Biochemist: The target is a bacterial YaaC-like protein: MTEPVKIAGREVKPHKATTSPQLGTRTVLTNSHWEYVSLWLKRQGKSDALFFWQQAHTFASAANGLPVESAPLLLYYSFMNATKALLVAKGIAFAEHHGVRAHNMRGATSKITLSNEGVRILNHGVAPALSSYLGEPETANIHSLEQLLFNLPCVHRTFCLTYTRQEDMFLPLTDCRLIFDDATSQAYLAARLSEDFASTKYVRRLPALLVRDLAAVDTRAIRSRASFNLASPSLDRQPASIAQASAFLSSLRLDLQYLAGSQTLWYAKAVVPGPARLARSPLTCTLLAMHRLSEICRYRPMQLAAFLAGQKNWLLTEFIRMSPIQFIDEMAAELTGQQFMMPNVRPAT

The starting design is an 86-residue minibinder: MKISKENFNKAIQSVYNSKDGSQNLLTALAIFHALVNDDDDEEEIEIDDELKQLIINFFVKLGGKSEEEAKELVKEMEEVLEKYAN

Predicted complex (target, then binder):
């Protein structure tokens, strides 16, 4: 009575692009997101976006010449230019400001910490235009570095090893796919919680858009609370059905986030007590966090170096090293509507 | 000297695209750009001795260069930027 929704013979799964996913296209295998997207922008005739994308690539390349304590100075400009490329490519107007500024939360101490260094996202500029493009309903505009890092899948394991009393924010999922129910002509997202995260403790903290699938045999099974009308399990040559599936998947993306790699890893973003959970995508949180680190590099470079030598250095080091890879994978998907994978060493066949 | 933001970006691109381009020079130009482009309202950048000394200090303290290496990089940066100043 239920079967996977398919397009071009492949199961429809959560898509890396949040706003304009191109369902049914094959995963792009590339040695360079930078080169592929540059060619793609050329083919689309988007020369202004291409200029910003190439600037972003140049700053990323330049950052390779810096040690980790200095790299944020250049990585922020890479991320900002990539964000401008996205906004221009989508025809989104924005004020020619960063749209974010440092927000000092230090009180009486001069020592920097993850909890006392923060940012304010403004009403106009690049950062708020990105937030608006991503449909973020977040109402708070001041965030500490600690809070921003907690909301990022790419550093979450390191975060939890650093802050051992903190509940997991990201619950690993397997077998994410759209399921068609023939009896109701409805489709919904189905997934399974990873075995270590399937207990009642974690199920209680599922975001409101996700619930346990009580009809499934597997006790780890979860599904979207909502469904959408679908006349057939095949999306082939059904543009209205493709648009509905795309919009449905897009509606879940603040609660479903991914890690790029040899395989894409999907996570449910759990509810946690208090204000620590942000209704922001990883793109925005990364841009804001890197802005603050860039400003520390610029104005207080010796204090950043001392901070990185301290107890929290492995979390910040991981963020600085991993976030460019994740940010560019997400930006490439948003720009093109396609999904990317870099070839890796494969197991012997 | 004075240089427009547009021409500064062209200078960075010329080093990045050069087959003989130096990673150190590319990184130095990008740092220079980042340190001077704090004010979004400015269309031109003025490069004076105070700014050059700031760049030298950054390379010595955080960029892993001797003072002599940093001074040589700043001189190379000026030579590249001079080509685009007009």
């Amino acid at each position: 009575m239920t079967e996977p929704v398919k397009i071009a013979g492949r199961e429809v799964k959560p898509h890396k692009a949040t706003t304009s996913p191109q369902l049914g296209t094959r995963t792009v295998l590339t040695n360079s997101h930078w080169e592929y997207v540059s060619l793609w922008l050329k083919r689309q005739g988007k020369s202004d976006a291409l200029f910003f994308w190439q600037q972003a690539h140049t700053f990323a390349s330049a950052a390779n010449g810096l040690p980790v304590e200095s790299a944020p100075l250049l990585l922020y400009y890479s991320f900002m230019n990539a964000t401008k490329a996205l906004l221009v490519a989508k025809g989104i107007a924005f004020a020619e400001h960063h749209g974010v500024r440092a927000h000092n939360m230090r009180g009486a101490t001069s020592k920097i910490t993850l909890s006392n260094e923060g940012v304010r996202i403004l009403n106009h500029g690049v950062a708020p235009a990105l937030s608006s493009y991503l449909g973020e309903p977040e109402t708070a505009n001041i965030h500490s570095l600690e809070q921003l890092l907690f909301n990022l899948p790419c550093v979450h394991r390191t975060f939890c090893l650093t802050y051992t009393r903190q509940e997991d924010m990201f619950l690993p999922l397997t077998d994410c796919r759209l399921i068609f129910d023939d009896a109701t002509s409805q489709a919904y997202l189905a997934a399974r919680l990873s075995e270590d995260f399937a207990s009642t403790k974690y199920v209680r903290r599922l975001p409101a858009l996700l619930v346990r699938d009580l009809a499934a045999v597997d006790t780890r099974a979860i599904r979207s609370r909502a469904s959408f009308n679908l006349a057939s399990p095949s999306l082939d040559r059904q543009p209205a059905s493709i648009a509905q599936a795309s919009a449905f998947l897009s509606s879940l993306r603040l609660d479903l986030q991914y890690l790029a790699g040899s395989q894409t890893l999907w996570y449910a973003k759990a509810v946690v007590p208090g204000p620590a959970r942000l209704a922001r995508s990883p793109l925005t949180c990364t841009l804001l966090a890197m802005h603050r680190l860039s400003e520390i590099c610029r104005y207080r470079p010796m204090q950043l170096a001392a901070f990185l030598a301290g107890q929290k250095n492995w979390l910040l080091t991981e963020f600085i090293r991993m976030s460019p890879i994740q940010f560019i994978d997400e930006m490439a998907a948003e720009l093109t509507g396609q999904q990317f994978m870099m070839p890796n060493v494969r197991p012997a066949t | 000297m004075k240089i427009s933001k547009e021409n500064f970006n062209k200078a960075i691109q010329s080093v990045y695209n050069s087959k003989d381009g130096s990673q150190n020079l590319l990184t130095a130009l990008a740092i220079f750009h980042a340190l001077v482009n704090d004010d979004d309202d400015e269309e031109e950048i003025e490069i004076d001795d105070e700014l050059k000394q700031l760049i030298i200090n950054f390379f010595v303290k955080l960029g892993g260069k001797s003072e002599e290496e940093a001074k040589e990089l700043v001189k190379e940066m000026e030579e590249v930027l001079e080509k685009y100043a007009n």

How does it sit?

Structural biologist: Its second helix lies along a largely hydrophobic target patch formed by Phe59, Ala62, Leu66, Leu73, Leu74 and Tyr77. The first helix hydrogen-bonds to target Gln55, His57 and Thr58, the following part of the second helix and a loop reach target Arg298, and the third helix meets target Ser70, Leu73 and Pro301. All structures and outcomes here are computed predictions about the interface, not measurements.

Biochemist: What happens if the binder changes isoleucine 31 to asparagine and leucine 62 to serine?

Structural biologist: That mutant comes out far behind in the prediction, with no reliable placement. Ile31 nestles against target Leu66, Leu73 and Leu74, and Leu62 against target Pro301. Polar replacements probably cover those greasy surfaces poorly.

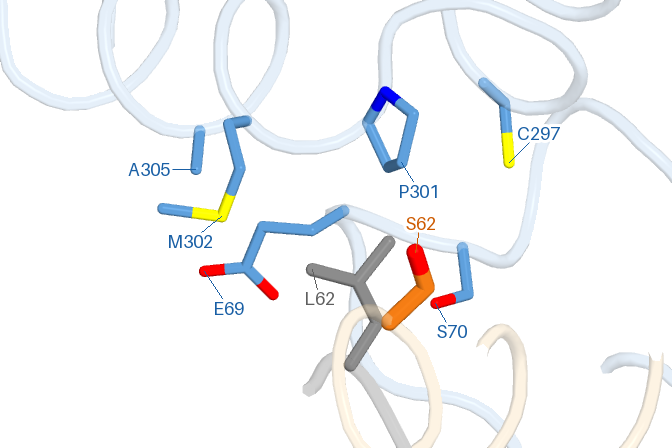
Leucine 62 to serine near target Ser70 and Pro301, with the old side chain gray, the new one orange and target residues blue. These views use one predicted model apiece and draw its polar contacts as dashes; some don't hold up in repeat predictions, and the text doesn't count them.

Biochemist: And glutamine 23 to leucine, alanine 30 to leucine and leucine 35 to glutamine?

Structural biologist: The prediction puts it far behind and cannot settle its position. Binder Ala30 sits against target Phe59 and Leu74, where leucine may not fit. Leucine also cannot reproduce Gln23's hydrogen bond to the target's Ser61 backbone. Binder Leu35 bonds through its backbone, so that substitution is harder to read.

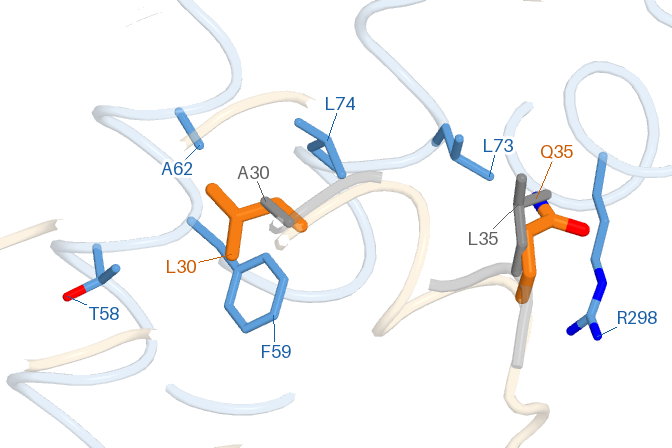
Alanine 30 to leucine and leucine 35 to glutamine, overlaid on the earlier pose, near target Phe59, Leu74 and Arg298.

Biochemist: What about tyrosine 16 to histidine with aspartate 40 to proline?

Structural biologist: This one comes out ahead and becomes the parent sequence. Like tyrosine, His16 rests against target His57, Thr58 and Ser61, but it hydrogen-bonds to Thr58 and Ser61 instead of His57. The shorter ring may suit those hydroxyls, although binder Gln13 loses its own bond to Thr58. Loop residue Pro40 only grazes target Glu96, but its share cannot be separated.

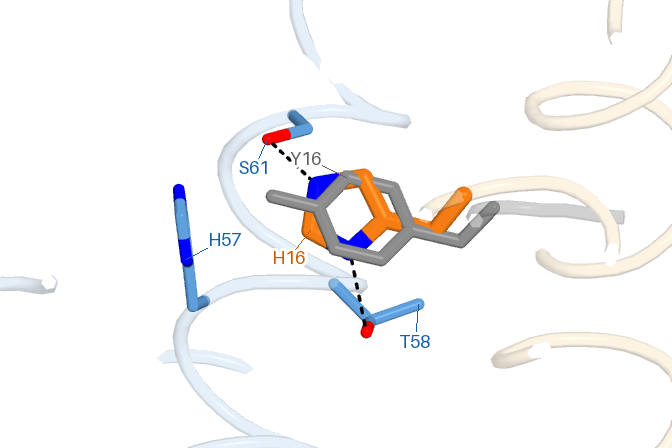
Tyrosine 16 to histidine beside target His57, Thr58 and Ser61.

Biochemist: Glutamine 13 to tyrosine and threonine 27 to valine?

Structural biologist: They come out far behind, with no dependable pose. In the parent sequence, Gln13 hydrogen-bonds to target Gln55, and Thr27 to the target's Ala62 backbone. Valine keeps threonine's shape without its hydroxyl, and tyrosine is bulky, so either could be responsible.

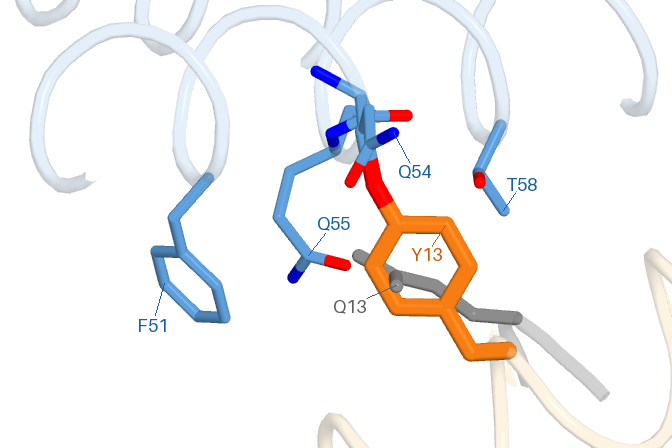
Glutamine 13 to tyrosine near target Gln55 and Thr58.

Biochemist: How about histidine 16 to glutamine, glutamine 23 to leucine and leucine 35 to aspartate?

Structural biologist: Far behind in the prediction, and the docking is uncertain. The binder gives up the ring lying against target His57, Thr58 and Ser61, and the amide bonding to Ser61's backbone. Aspartate also tends to destabilize helices.

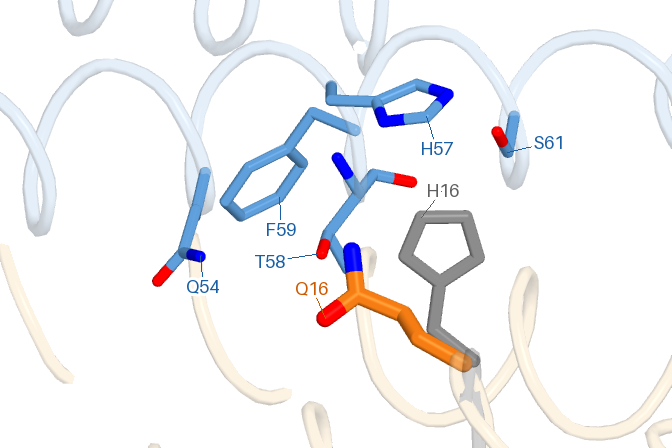
Histidine 16 to glutamine, overlaid on the earlier pose, near target His57, Thr58 and Ser61.

Biochemist: Suppose we take histidine 16 to tyrosine, glutamine 23 to lysine and leucine 62 to methionine?

Structural biologist: The mutant lands far behind, without a convincing placement. Tyrosine is accommodated in the starting design, so suspicion falls more on lysine replacing the amide beside target Ser61, Asn64 and Gly65, or methionine altering the fit against target Ser70 and Pro301.

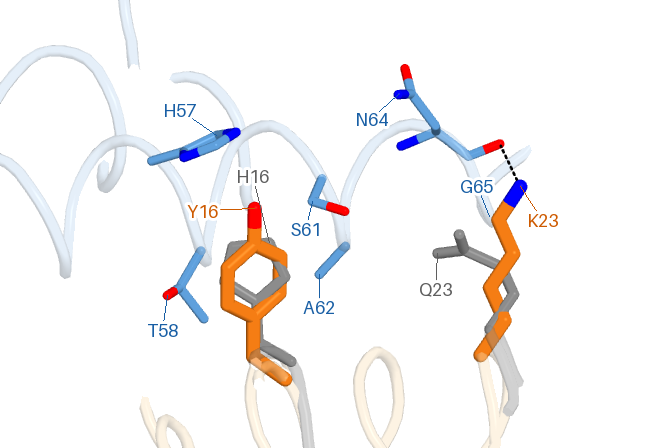
Histidine 16 to tyrosine and glutamine 23 to lysine along target His57, Ser61, Asn64 and Gly65.

Biochemist: And histidine 16 to methionine with aspartate 38 to leucine?

Structural biologist: That pair comes out far behind, its position unresolved. Methionine cannot match His16's hydrogen bonds, and leucine cannot form Asp38's salt bridge with target Arg298. Both losses plausibly matter.

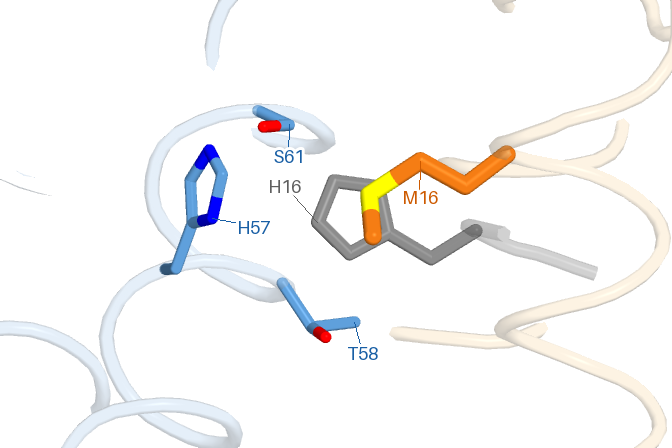
Histidine 16 to methionine beside target His57, Thr58 and Ser61.

Biochemist: Leucine 35 to isoleucine, aspartate 38 to leucine and phenylalanine 58 to tyrosine?

Structural biologist: The prediction leaves this far behind, with no trustworthy pose. Target Arg298 loses its acidic partner, and a branched side chain may disturb the helix where binder Leu35's backbone bonds to it. Binder Phe58 touches target Leu73, an awkward neighbor for an added hydroxyl.

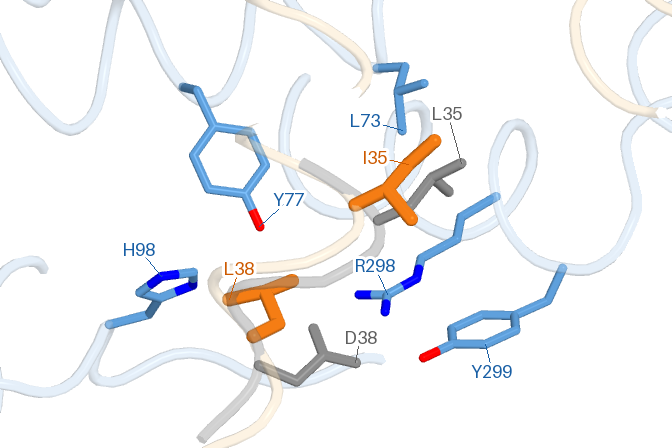
Aspartate 38 to leucine and leucine 35 to isoleucine, overlaid on the earlier pose, near target Arg298 and Tyr299.

Biochemist: What of leucine 26 to serine, histidine 33 to phenylalanine and aspartate 38 to glutamate?

Structural biologist: Together they fall far behind, and no binding mode is clear. Glutamate keeps the charge facing target Arg298, and phenylalanine keeps a ring for target Phe59. The likelier cost is serine, which removes Leu26's cover over target Ser61 and Ala62.

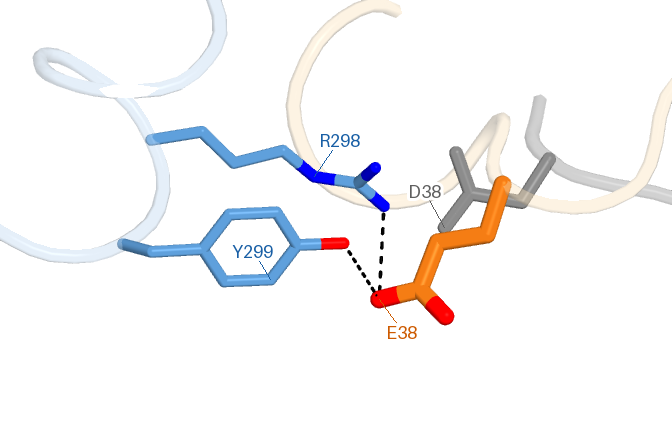
Aspartate 38 to glutamate near target Arg298 and Tyr299.

Biochemist: Histidine 16 to threonine and aspartate 38 to tyrosine?

Structural biologist: This mutant comes out far behind and cannot be placed reliably. Threonine may be too short to reach His16's partners, target Thr58 and Ser61, while tyrosine offers target Arg298 no negative charge.

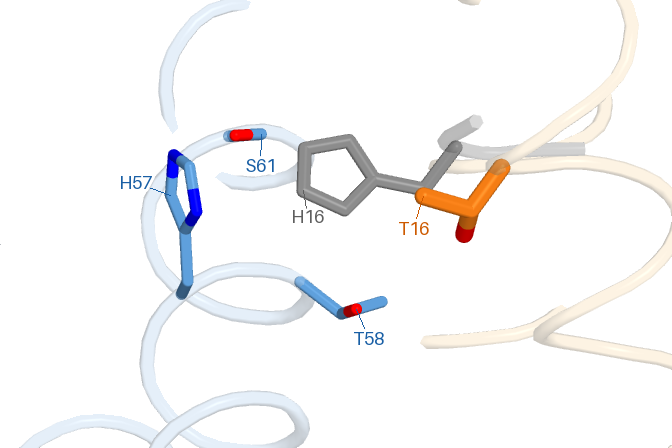
Histidine 16 to threonine near target His57, Thr58 and Ser61.

Biochemist: How do isoleucine 12 to leucine and alanine 34 to glycine fare?

Structural biologist: They come out behind. Binder Leu12 keeps touching target Thr58 and adds Phe59, though binder Gln13 sits less snugly against target Gln55. Gly34 gains a backbone hydrogen bond to target Arg298 but loses alanine's contact with target Leu73 and Tyr77. Losing that methyl group, and loosening the helix, may outweigh the gains.

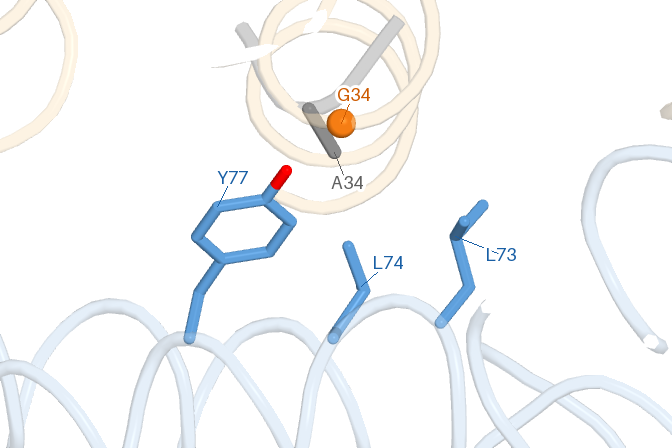
Alanine 34 to glycine beside target Leu73, Leu74 and Tyr77.

Biochemist: And glutamine 23 to tyrosine with leucine 26 to serine?

Structural biologist: Far behind again in the prediction, with the placement in doubt. Both residues they replace meet target Ser61, by hydrogen bonding and close packing respectively. Serine at 26 recurs in a poor mutant, but never alone.

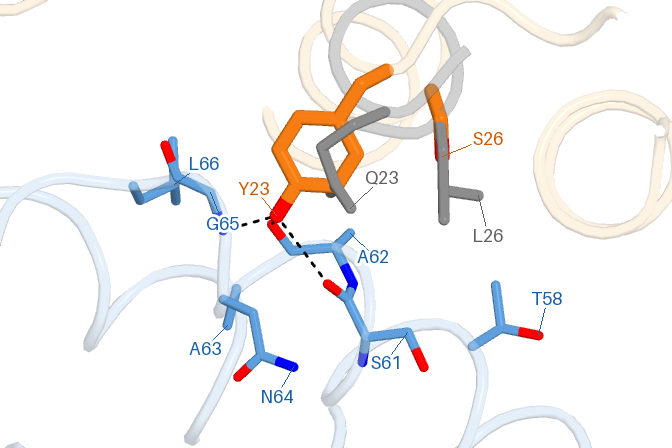
Glutamine 23 to tyrosine and leucine 26 to serine near target Ser61, Ala62 and Asn64.

Biochemist: What about asparagine 9 to leucine, glycine 21 to tyrosine and aspartate 38 to glutamate?

Structural biologist: This mutant comes out far ahead and is the new parent sequence. Binder Leu9 gives up asparagine's hydrogen bond to target Gln55 and contact with Phe51, lying instead against Gln55 and Phe59, perhaps extending the hydrophobic interface. Loop residue Tyr21 just brushes target Ser61, and Glu38 keeps the salt bridge. Binder Ile12, Gln13 and Leu35 lose contacts, so the size of the gain is not fully explained, and no substitution earns sole credit.

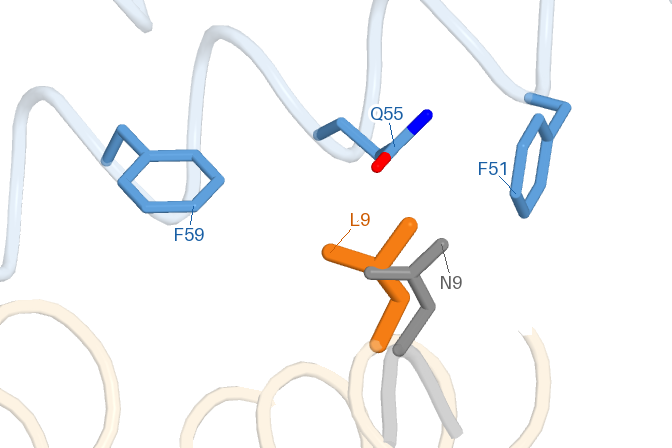
Asparagine 9 to leucine near target Phe51, Gln55 and Phe59.

Biochemist: Alanine 34 to tyrosine and leucine 35 to glutamine?

Structural biologist: The prediction places them far behind. Yet binder Tyr34 keeps alanine's contacts with target Leu73, Tyr77 and Arg298 and leans further onto Arg298, while binder Gln35 makes a backbone bond to that arginine. The contacts don't explain the drop; crowding by the large ring is one possibility.

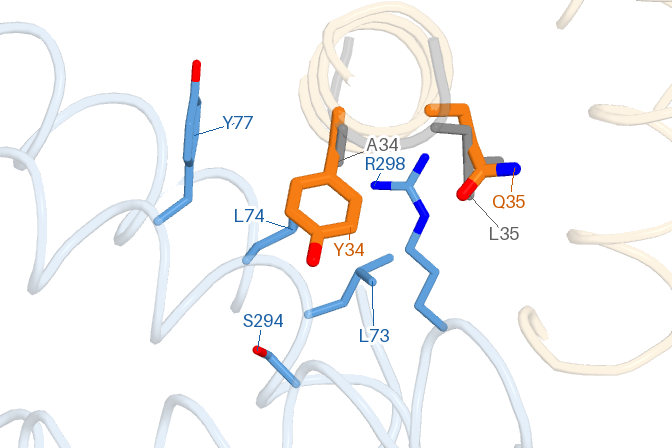
Alanine 34 to tyrosine and leucine 35 to glutamine near target Leu73, Tyr77 and Arg298.

Biochemist: And histidine 33 to phenylalanine with glycine 63 to valine?

Structural biologist: The pair comes out ahead and is carried forward. Binder Phe33 meets target Phe59 as histidine does, but with a more hydrophobic ring. Val63, in the third helix, reaches target Leu66, where glycine has no steady contact. Binder Leu35 regains its backbone bond to target Arg298, and binder Asn37 adds a hydrogen bond to target Tyr77. Either substitution may contribute.

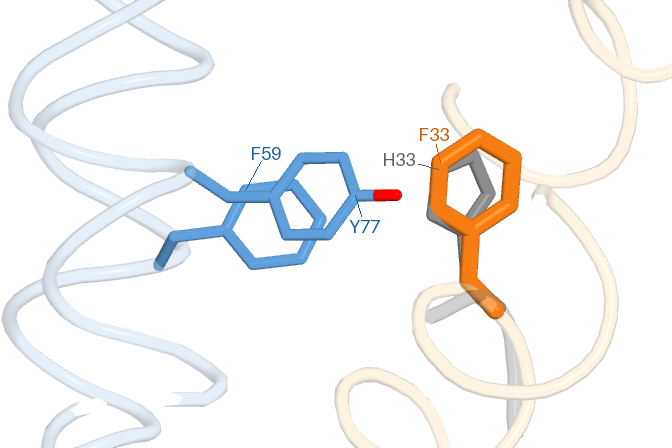
Histidine 33 to phenylalanine beside target Phe59 and Tyr77.

Biochemist: Which design is best overall?

Structural biologist: That mutant, far ahead of the start with a confidently predicted interface. It carries Leu9, His16, Tyr21, Phe33, Glu38, Pro40 and Val63: MKISKENFLKAIQSVHNSKDYSQNLLTALAIFFALVNEDPDEEEIEIDDELKQLIINFFVKLVGKSEEEAKELVKEMEEVLEKYAN

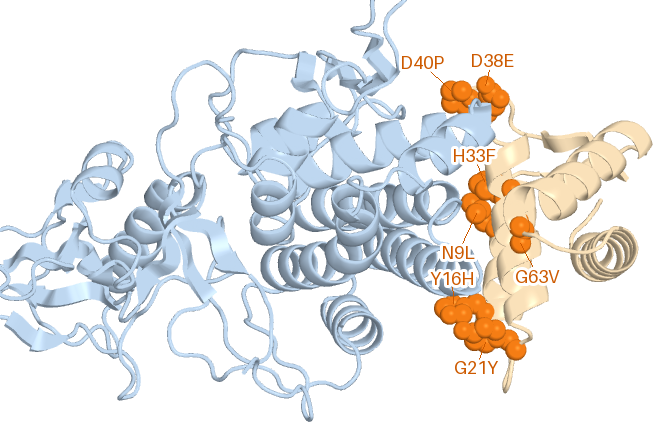
The final complex, with the target pale blue, the binder pale orange and side chains differing from the start as orange spheres.

Biochemist: So what does this target want from a binder?

Structural biologist: The predictions favor hydrophobic cover: binder Leu9 and Phe33 on target Phe59, Leu26 on target Ala62, Ile31 and Val63 on target Leu66, Phe58 on target Leu73, and Leu62 on target Pro301. Alanine appears to suit binder positions 30 and 34, where the second helix lies close.

Around that core, they favor binder His16, Gln23 and Thr27 hydrogen-bonding to the target stretch from Thr58 to Ala62, and an acid at binder position 38 facing target Arg298.

They disfavor polar replacements in the core, bulk at either alanine, glycine at 34, and removal of those hydrogen-bonding groups or the acid. Since every mutant combines substitutions, each individual preference remains an inference.